The calponin-homology (CH) domain of this target protein poses a problem of mixed chemistry. Its binding site places hydrophobic side chains among acidic and basic ones, so a binder must cover nonpolar surface while accommodating charges of both signs.

Target sequence: MLLEWCRARTRGYAHVDVQNFSGSWGSGLAFCALLHSFFPDAFDYAALDPSARRENFALAFATAEERADCAPLLEVEDMVRLPVPDAKCVYTYVQELYRCLVAKGLVKTKKR

Starting design, an 80-residue minibinder: DNEEEIEELKELIEMMEEDKISSEEIIKTLEKILKKIDPEDVSIKIFVKMLIKIVKKRDKRDSKELLKFLYLLDDMLKDQ

The binder presents its third and fourth helices to the site. All structures and outcomes here come from a structural model and, though likely, are unverified by experiment. Each round modifies the current lead, initially the starting design, and is compared with it.

## Round 1

Binder lysine 49 goes to alanine and lysine 53 to leucine. Lys49 forms salt bridges with target Glu75 and Asp78, while Lys53 pairs with Glu75, rests on Leu73 and hydrogen-bonds to the Pro72 backbone.

Predicted binding is reduced, and the pair is dropped. Ala49 makes no stable contact, and Leu53 keeps only Leu73. Removing both positive charges probably leaves this acidic patch without a partner.

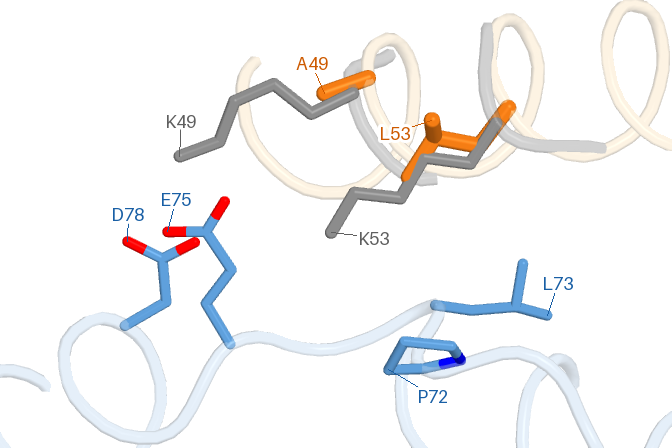
Lysine 49 to alanine and lysine 53 to leucine, with old side chains gray, new ones orange, and target Pro72, Leu73, Glu75 and Asp78 blue. In every panel, a dashed line is a polar contact in that particular model; the discussion ignores those that don't recur across predictions.

## Round 2

Isoleucine 46, which lies against target Asp78, Leu82 and Cys89, becomes asparagine. Arginine 58, a loop residue paired with target Glu96 near Arg99, becomes tyrosine.

The calculation disfavors the pair. Asn46 retains only Asp78, and Tyr58 trades the salt bridge for a hydrogen bond and packing with Glu96. Lost hydrophobic contact is a plausible cause, though either substitution could contribute.

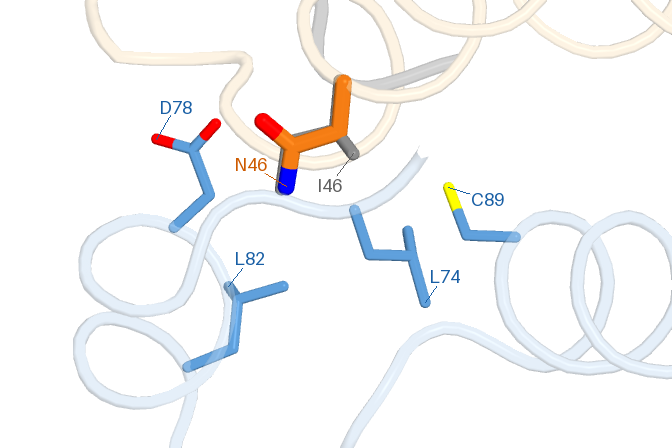
Isoleucine 46 to asparagine, with target Leu74, Asp78, Leu82 and Cys89.

## Round 3

This round changes serine 43, beside target Asp86, to lysine, and isoleucine 54, on target Leu73, to valine.

The lead stays, as predicted binding is reduced. Lys43 touches Leu82 and Asp86 without forming a salt bridge, and Val54 still meets Leu73. Binder Phe47 loses Thr92 and Arg58 loses Glu96, suggesting that the helix sits less well.

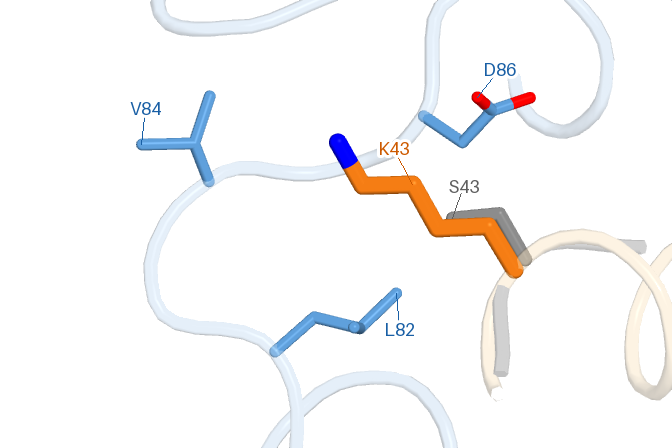
Serine 43 to lysine, with target Leu82, Val84 and Asp86.

## Round 4

Lysine 57, touching target Ala71, becomes asparagine, and leucine 72, against target Lys88, becomes phenylalanine.

Predicted binding is improved, making this the current lead. Asn57 only grazes Ala71 and Leu73, but Phe72 reaches both Lys88 and Tyr91. Binder Lys68 gains a hydrogen bond to Tyr91, and Ile54 now meets Glu96. The ring's broader coverage may explain the gain, although neither substitution is tested alone.

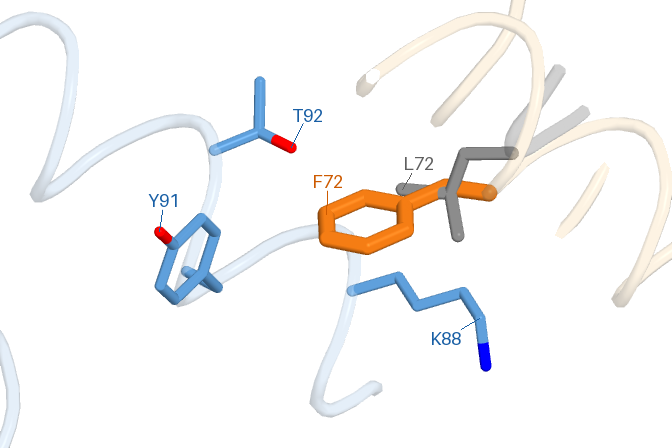
Leucine 72 to phenylalanine, with target Lys88, Tyr91 and Thr92.

## Round 5

Serine 43, the binder's contact with target Asp86, is changed to methionine.

The calculation strongly disfavors it. The binder adopts a different pose, with Met43 against Lys88 and Cys89. The original arrangement apparently accommodates a long side chain poorly here.

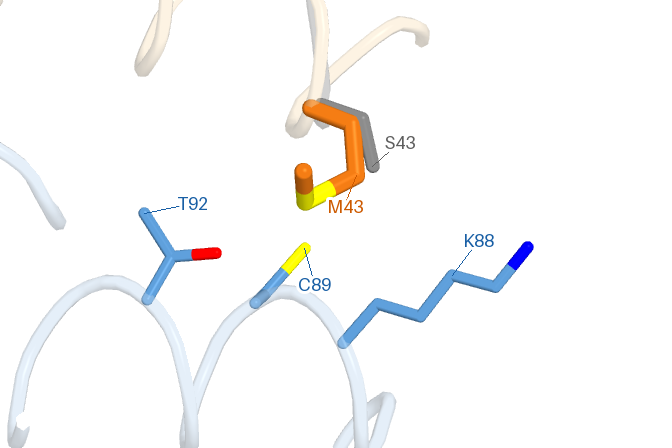
Serine 43 to methionine, with the old binder laid onto the new pose and target Lys88, Cys89 and Thr92 shown.

## Round 6

Leucine 51, which has no stable target contact, goes to isoleucine. Glutamate 65, close to the like-charged target Glu96, goes to arginine.

Together they reduce predicted binding and are set aside. Ile51 also stays off the target. Arg65 pairs with Glu96 and lies against Arg99, while binder Arg61 loses its own bridge to Glu96 and Arg58 stops packing against Arg99. One bridge may simply replace another, or Ile51 may disturb the binder's packing.

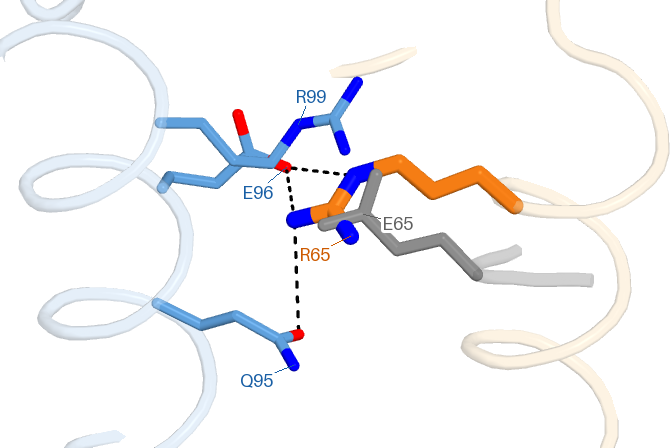
Glutamate 65 to arginine, with target Gln95, Glu96 and Arg99.

## Round 7

Arginine 61 becomes lysine. From its loop, the arginine bridges to target Glu96 but also approaches the positive Arg99.

Predicted binding is essentially unchanged, so Arg61 remains. Lys61 makes no lasting contact. The lost attraction and the relieved repulsion may roughly cancel.

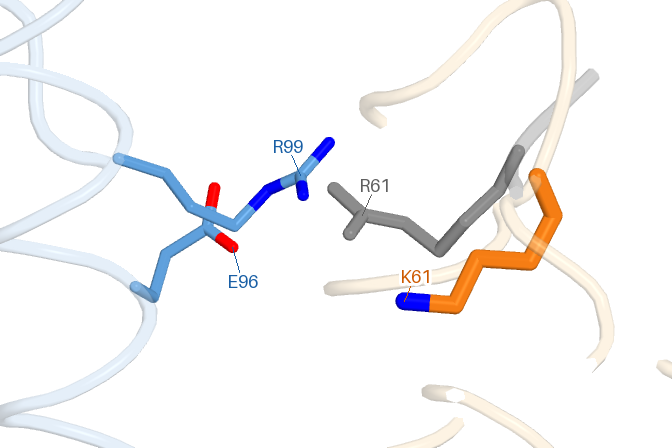
Arginine 61 to lysine, with target Glu96 and Arg99.

## Round 8

The substitutions are serine 43 to tyrosine, next to target Asp86, and lysine 68 to arginine, where the lysine hydrogen-bonds to target Tyr91.

This pair is disfavored by the calculation. Arg68 preserves the bond, and Tyr43 touches Leu82 and Asp86 while hydrogen-bonding to the Val84 backbone. However, binder Val42 loses Arg81, Ile46 loses Leu82, and Arg58 comes off Arg99. Bulk at position 43 may again displace its neighbors.

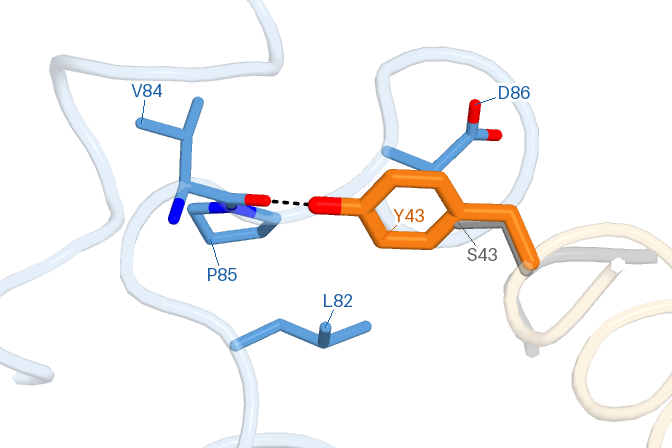
Serine 43 to tyrosine, with target Leu82, Val84, Pro85 and Asp86.

## Round 9

Phenylalanine 47, seated on target Lys88, Cys89 and Thr92, goes to tryptophan. Lysine 49, bridging target Glu75 and Asp78, goes to asparagine.

Predicted binding is sharply reduced, and neither is kept. Trp47 touches the same three residues, while Asn49 loses both bridges. Binder Ser43 gains a hydrogen bond to Asp86, but Ile54 leaves Glu96 and Arg58 comes off Arg99. The larger ring may shift the helix, though its effect is not isolated.

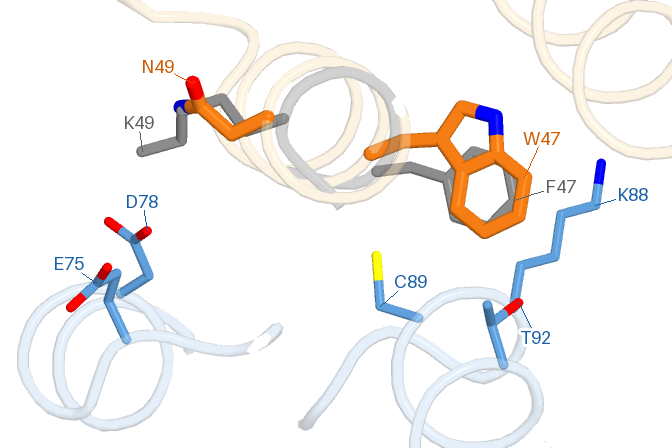
Phenylalanine 47 to tryptophan and lysine 49 to asparagine, with target Glu75, Asp78, Lys88, Cys89 and Thr92.

## Round 10

Arginine 61, paired with target Glu96 near Arg99, is changed to histidine.

The calculation has no real preference, and the lead stands. His61 merely brushes Arg99. As with lysine, losing this bridge appears to cost little.

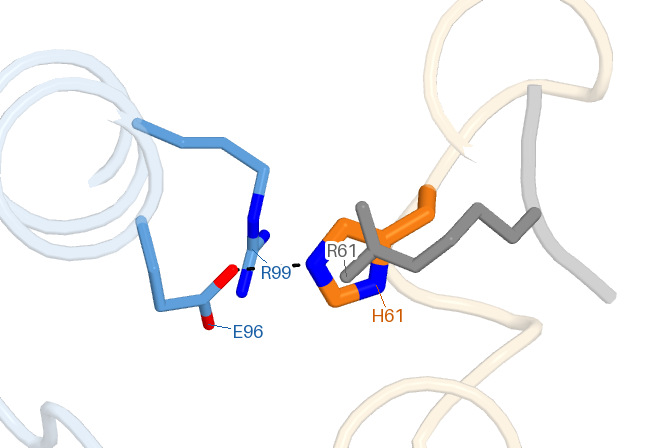
Arginine 61 to histidine, with target Glu96 and Arg99.

## Round 11

Phenylalanine 47 becomes serine, replacing the ring on target Lys88, Cys89 and Thr92. Aspartate 75, which skims target Lys88, becomes asparagine.

The pair is heavily disfavored by the calculation. Ser47 scarcely reaches Asp86 and Cys89, Asn75 has no stable contact, and binder Ile54 again loses Glu96. Serine is probably too short for this space, and removing a negative charge near Lys88 may add to the cost.

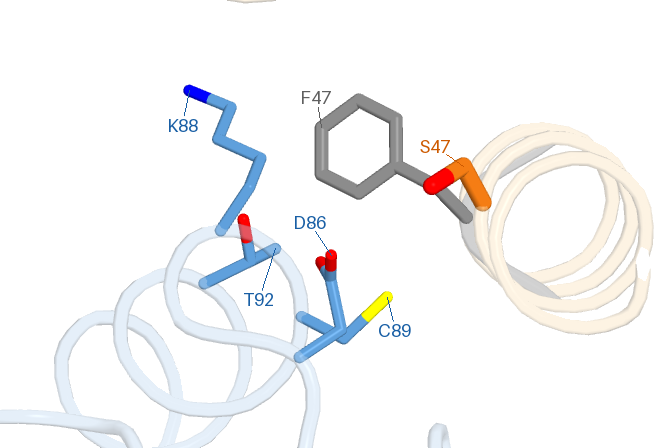
Phenylalanine 47 to serine, with target Asp86, Lys88, Cys89 and Thr92.

## Round 12

Methionine 50 goes to serine and isoleucine 54 to alanine. Met50 nestles among target Leu73, Leu74, Cys89, Thr92 and Tyr93, and Ile54 covers Leu73 and Glu96.

The shortened side chains reduce predicted binding and are not adopted. Each now touches only Leu73. A new salt bridge from binder Asp62 to target Arg99 apparently cannot offset the lost hydrophobic packing.

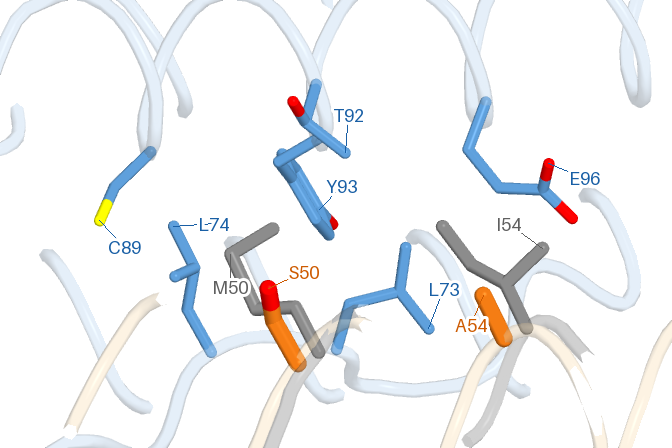
Methionine 50 to serine and isoleucine 54 to alanine, with target Leu73, Leu74, Cys89, Thr92, Tyr93 and Glu96.

## Round 13

Lysine 53, engaged with target Pro72, Leu73 and Glu75, becomes glutamine. Glutamate 65, near target Glu96, becomes aspartate.

Predicted binding holds about level, and the lead is retained. Gln53 only grazes Leu73, Asp65 remains near the like charge, and binder Asn57 settles against Ala71. Lys53 seems dispensable here, perhaps because Lys49 still serves the acidic patch.

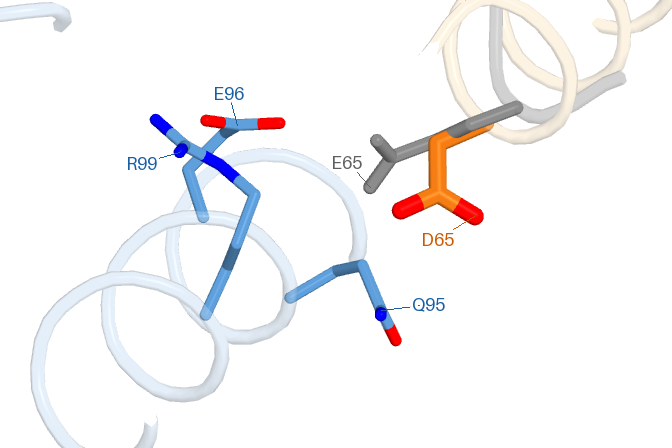
Glutamate 65 to aspartate, with target Gln95, Glu96 and Arg99.

## Round 14

Lysine 49, the partner of target Glu75 and Asp78, goes to histidine.

This is neither favored nor disfavored, so the lysine stays. His49 forms no persistent contact. Together with round 13, this suggests that either lysine can cover for the other.

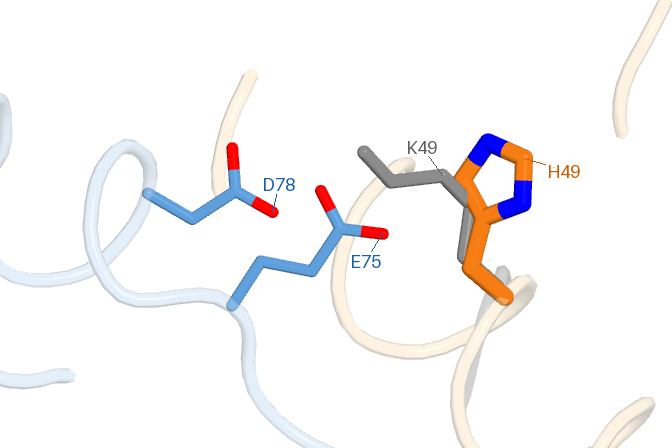
Lysine 49 to histidine, with target Glu75 and Asp78.

## Round 15

Phenylalanine 47, on target Lys88, Cys89 and Thr92, goes to arginine. Phenylalanine 69, also on Thr92, goes to tyrosine.

A large reduction in predicted binding rules out the pair. Arg47 bridges to Asp86 and keeps Lys88 and Cys89 but loses Thr92, which remains the only contact for Tyr69. Binder Ile54 also leaves Glu96. A positive charge beside Lys88 may be poorly tolerated.

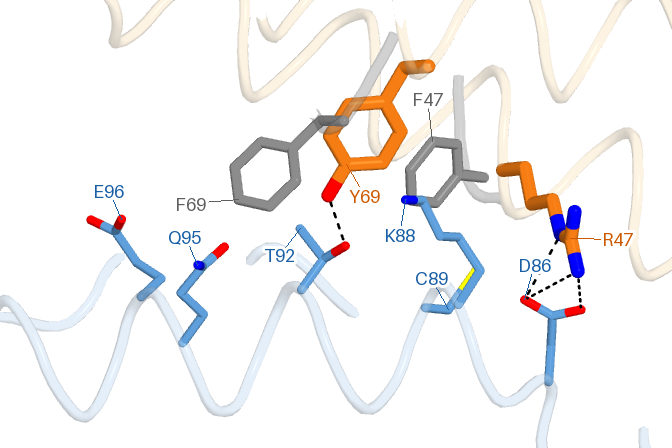
Phenylalanine 47 to arginine and phenylalanine 69 to tyrosine, with target Asp86, Lys88, Cys89, Thr92, Gln95 and Glu96.

## Round 16

Isoleucine 46, against target Asp78, Leu82 and Cys89, becomes phenylalanine. Arginine 58, now resting on target Arg99, becomes glutamine.

The calculation disfavors this combination. Phe46 gains Arg81 but gives up Cys89, and Gln58 disengages. Like asparagine, phenylalanine misses Cys89, hinting that isoleucine's shape matters, although position 58 changes in both rounds.

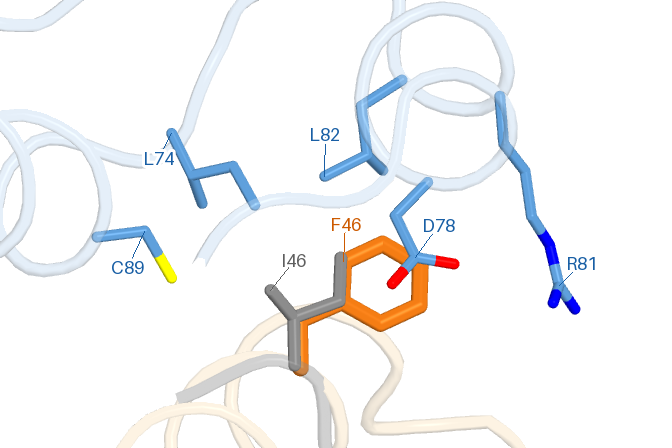
Isoleucine 46 to phenylalanine, with target Leu74, Asp78, Arg81, Leu82 and Cys89.

## Round 17

Valine 42, which touches target Arg81 and Leu82, is changed to phenylalanine.

With predicted binding much the same, valine is retained. Phe42 meets the same residues, while binder Ile46 loses Leu82. This position seems to accept bulk without profiting from it.

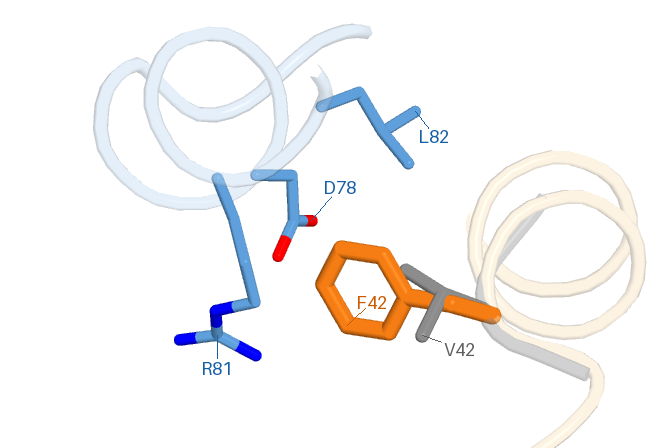
Valine 42 to phenylalanine, with target Asp78, Arg81 and Leu82.

## Round 18

Phenylalanine 69, on target Thr92, goes to tyrosine, this time alone.

The substitution is favored by the calculation and joins the current lead. Tyr69 packs against Thr92, Gln95 and Glu96 and hydrogen-bonds to Glu96. Its hydroxyl likely provides a polar anchor while the ring keeps its place. This also points to Arg47 as the liability in round 15, where that bond is absent.

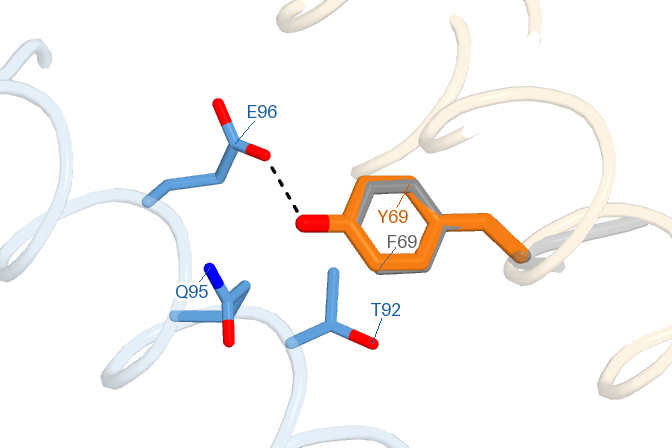
Phenylalanine 69 to tyrosine, with target Thr92, Gln95 and Glu96.

## Round 19

Phenylalanine 47, over target Lys88, Cys89 and Thr92, becomes glutamine. Glutamate 65, now just brushing target Gln95 and Arg99, becomes arginine.

Predicted binding is improved, and both are carried forward. Gln47 exchanges the ring's packing for a hydrogen bond to Thr92. Arg65 pairs with Glu96 and lies against Arg99 despite their like charges, and binder Lys68 adds packing on Tyr91.

Glutamine may succeed by reaching Thr92, unlike serine, without tryptophan's bulk or arginine's charge. Credit cannot be divided, however: Arg65 makes the same contacts in the disfavored design of round 6.

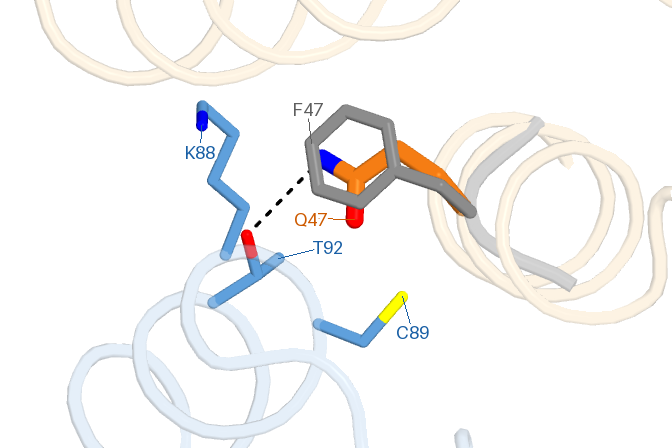
Phenylalanine 47 to glutamine, with target Lys88, Cys89 and Thr92.

## What the target wants

The round 19 design is the best overall, with a confidently modelled interface and predicted binding far better than at the start. It carries Gln47, Asn57, Arg65, Tyr69 and Phe72.

Final design: DNEEEIEELKELIEMMEEDKISSEEIIKTLEKILKKIDPEDVSIKIQVKMLIKIVKNRDKRDSKRLLKYLYFLDDMLKDQ

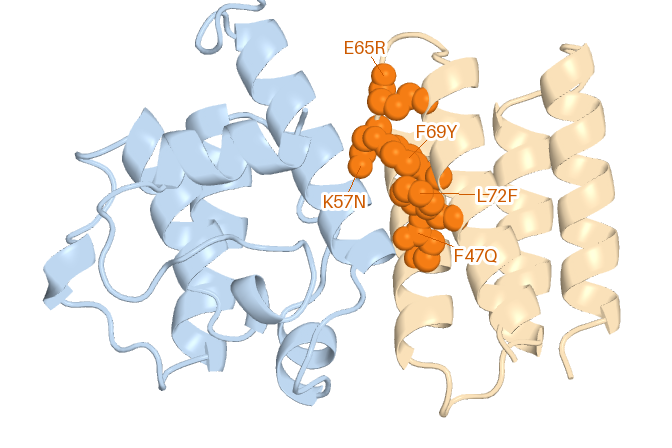
The final complex, with the target pale blue, the binder pale orange, and side chains that differ from the start as orange spheres.

On the binder's third helix, the predictions favor a hydrophobic center: Met50 among target Leu73, Leu74, Cys89, Thr92 and Tyr93, flanked by Ile46 and Ile54. They favor at least one lysine, at 49 or 53, facing the acidic patch of Glu75 and Asp78. Position 47 does well with phenylalanine, or with glutamine bonded to Thr92 when Arg65 accompanies it.

On the fourth helix, the clearest predicted gain is Tyr69 bonded to target Glu96. The favored designs also place Phe72 across Lys88 and Tyr91, with Lys68 bonded to Tyr91. Binder positions 42 and 61 appear tolerant.

The predictions argue against enlarging Ser43, shrinking the hydrophobic center, or removing the lysines at 49 and 53 together. Designs with tryptophan, serine or arginine at 47 all fare much worse, although each carries a second substitution.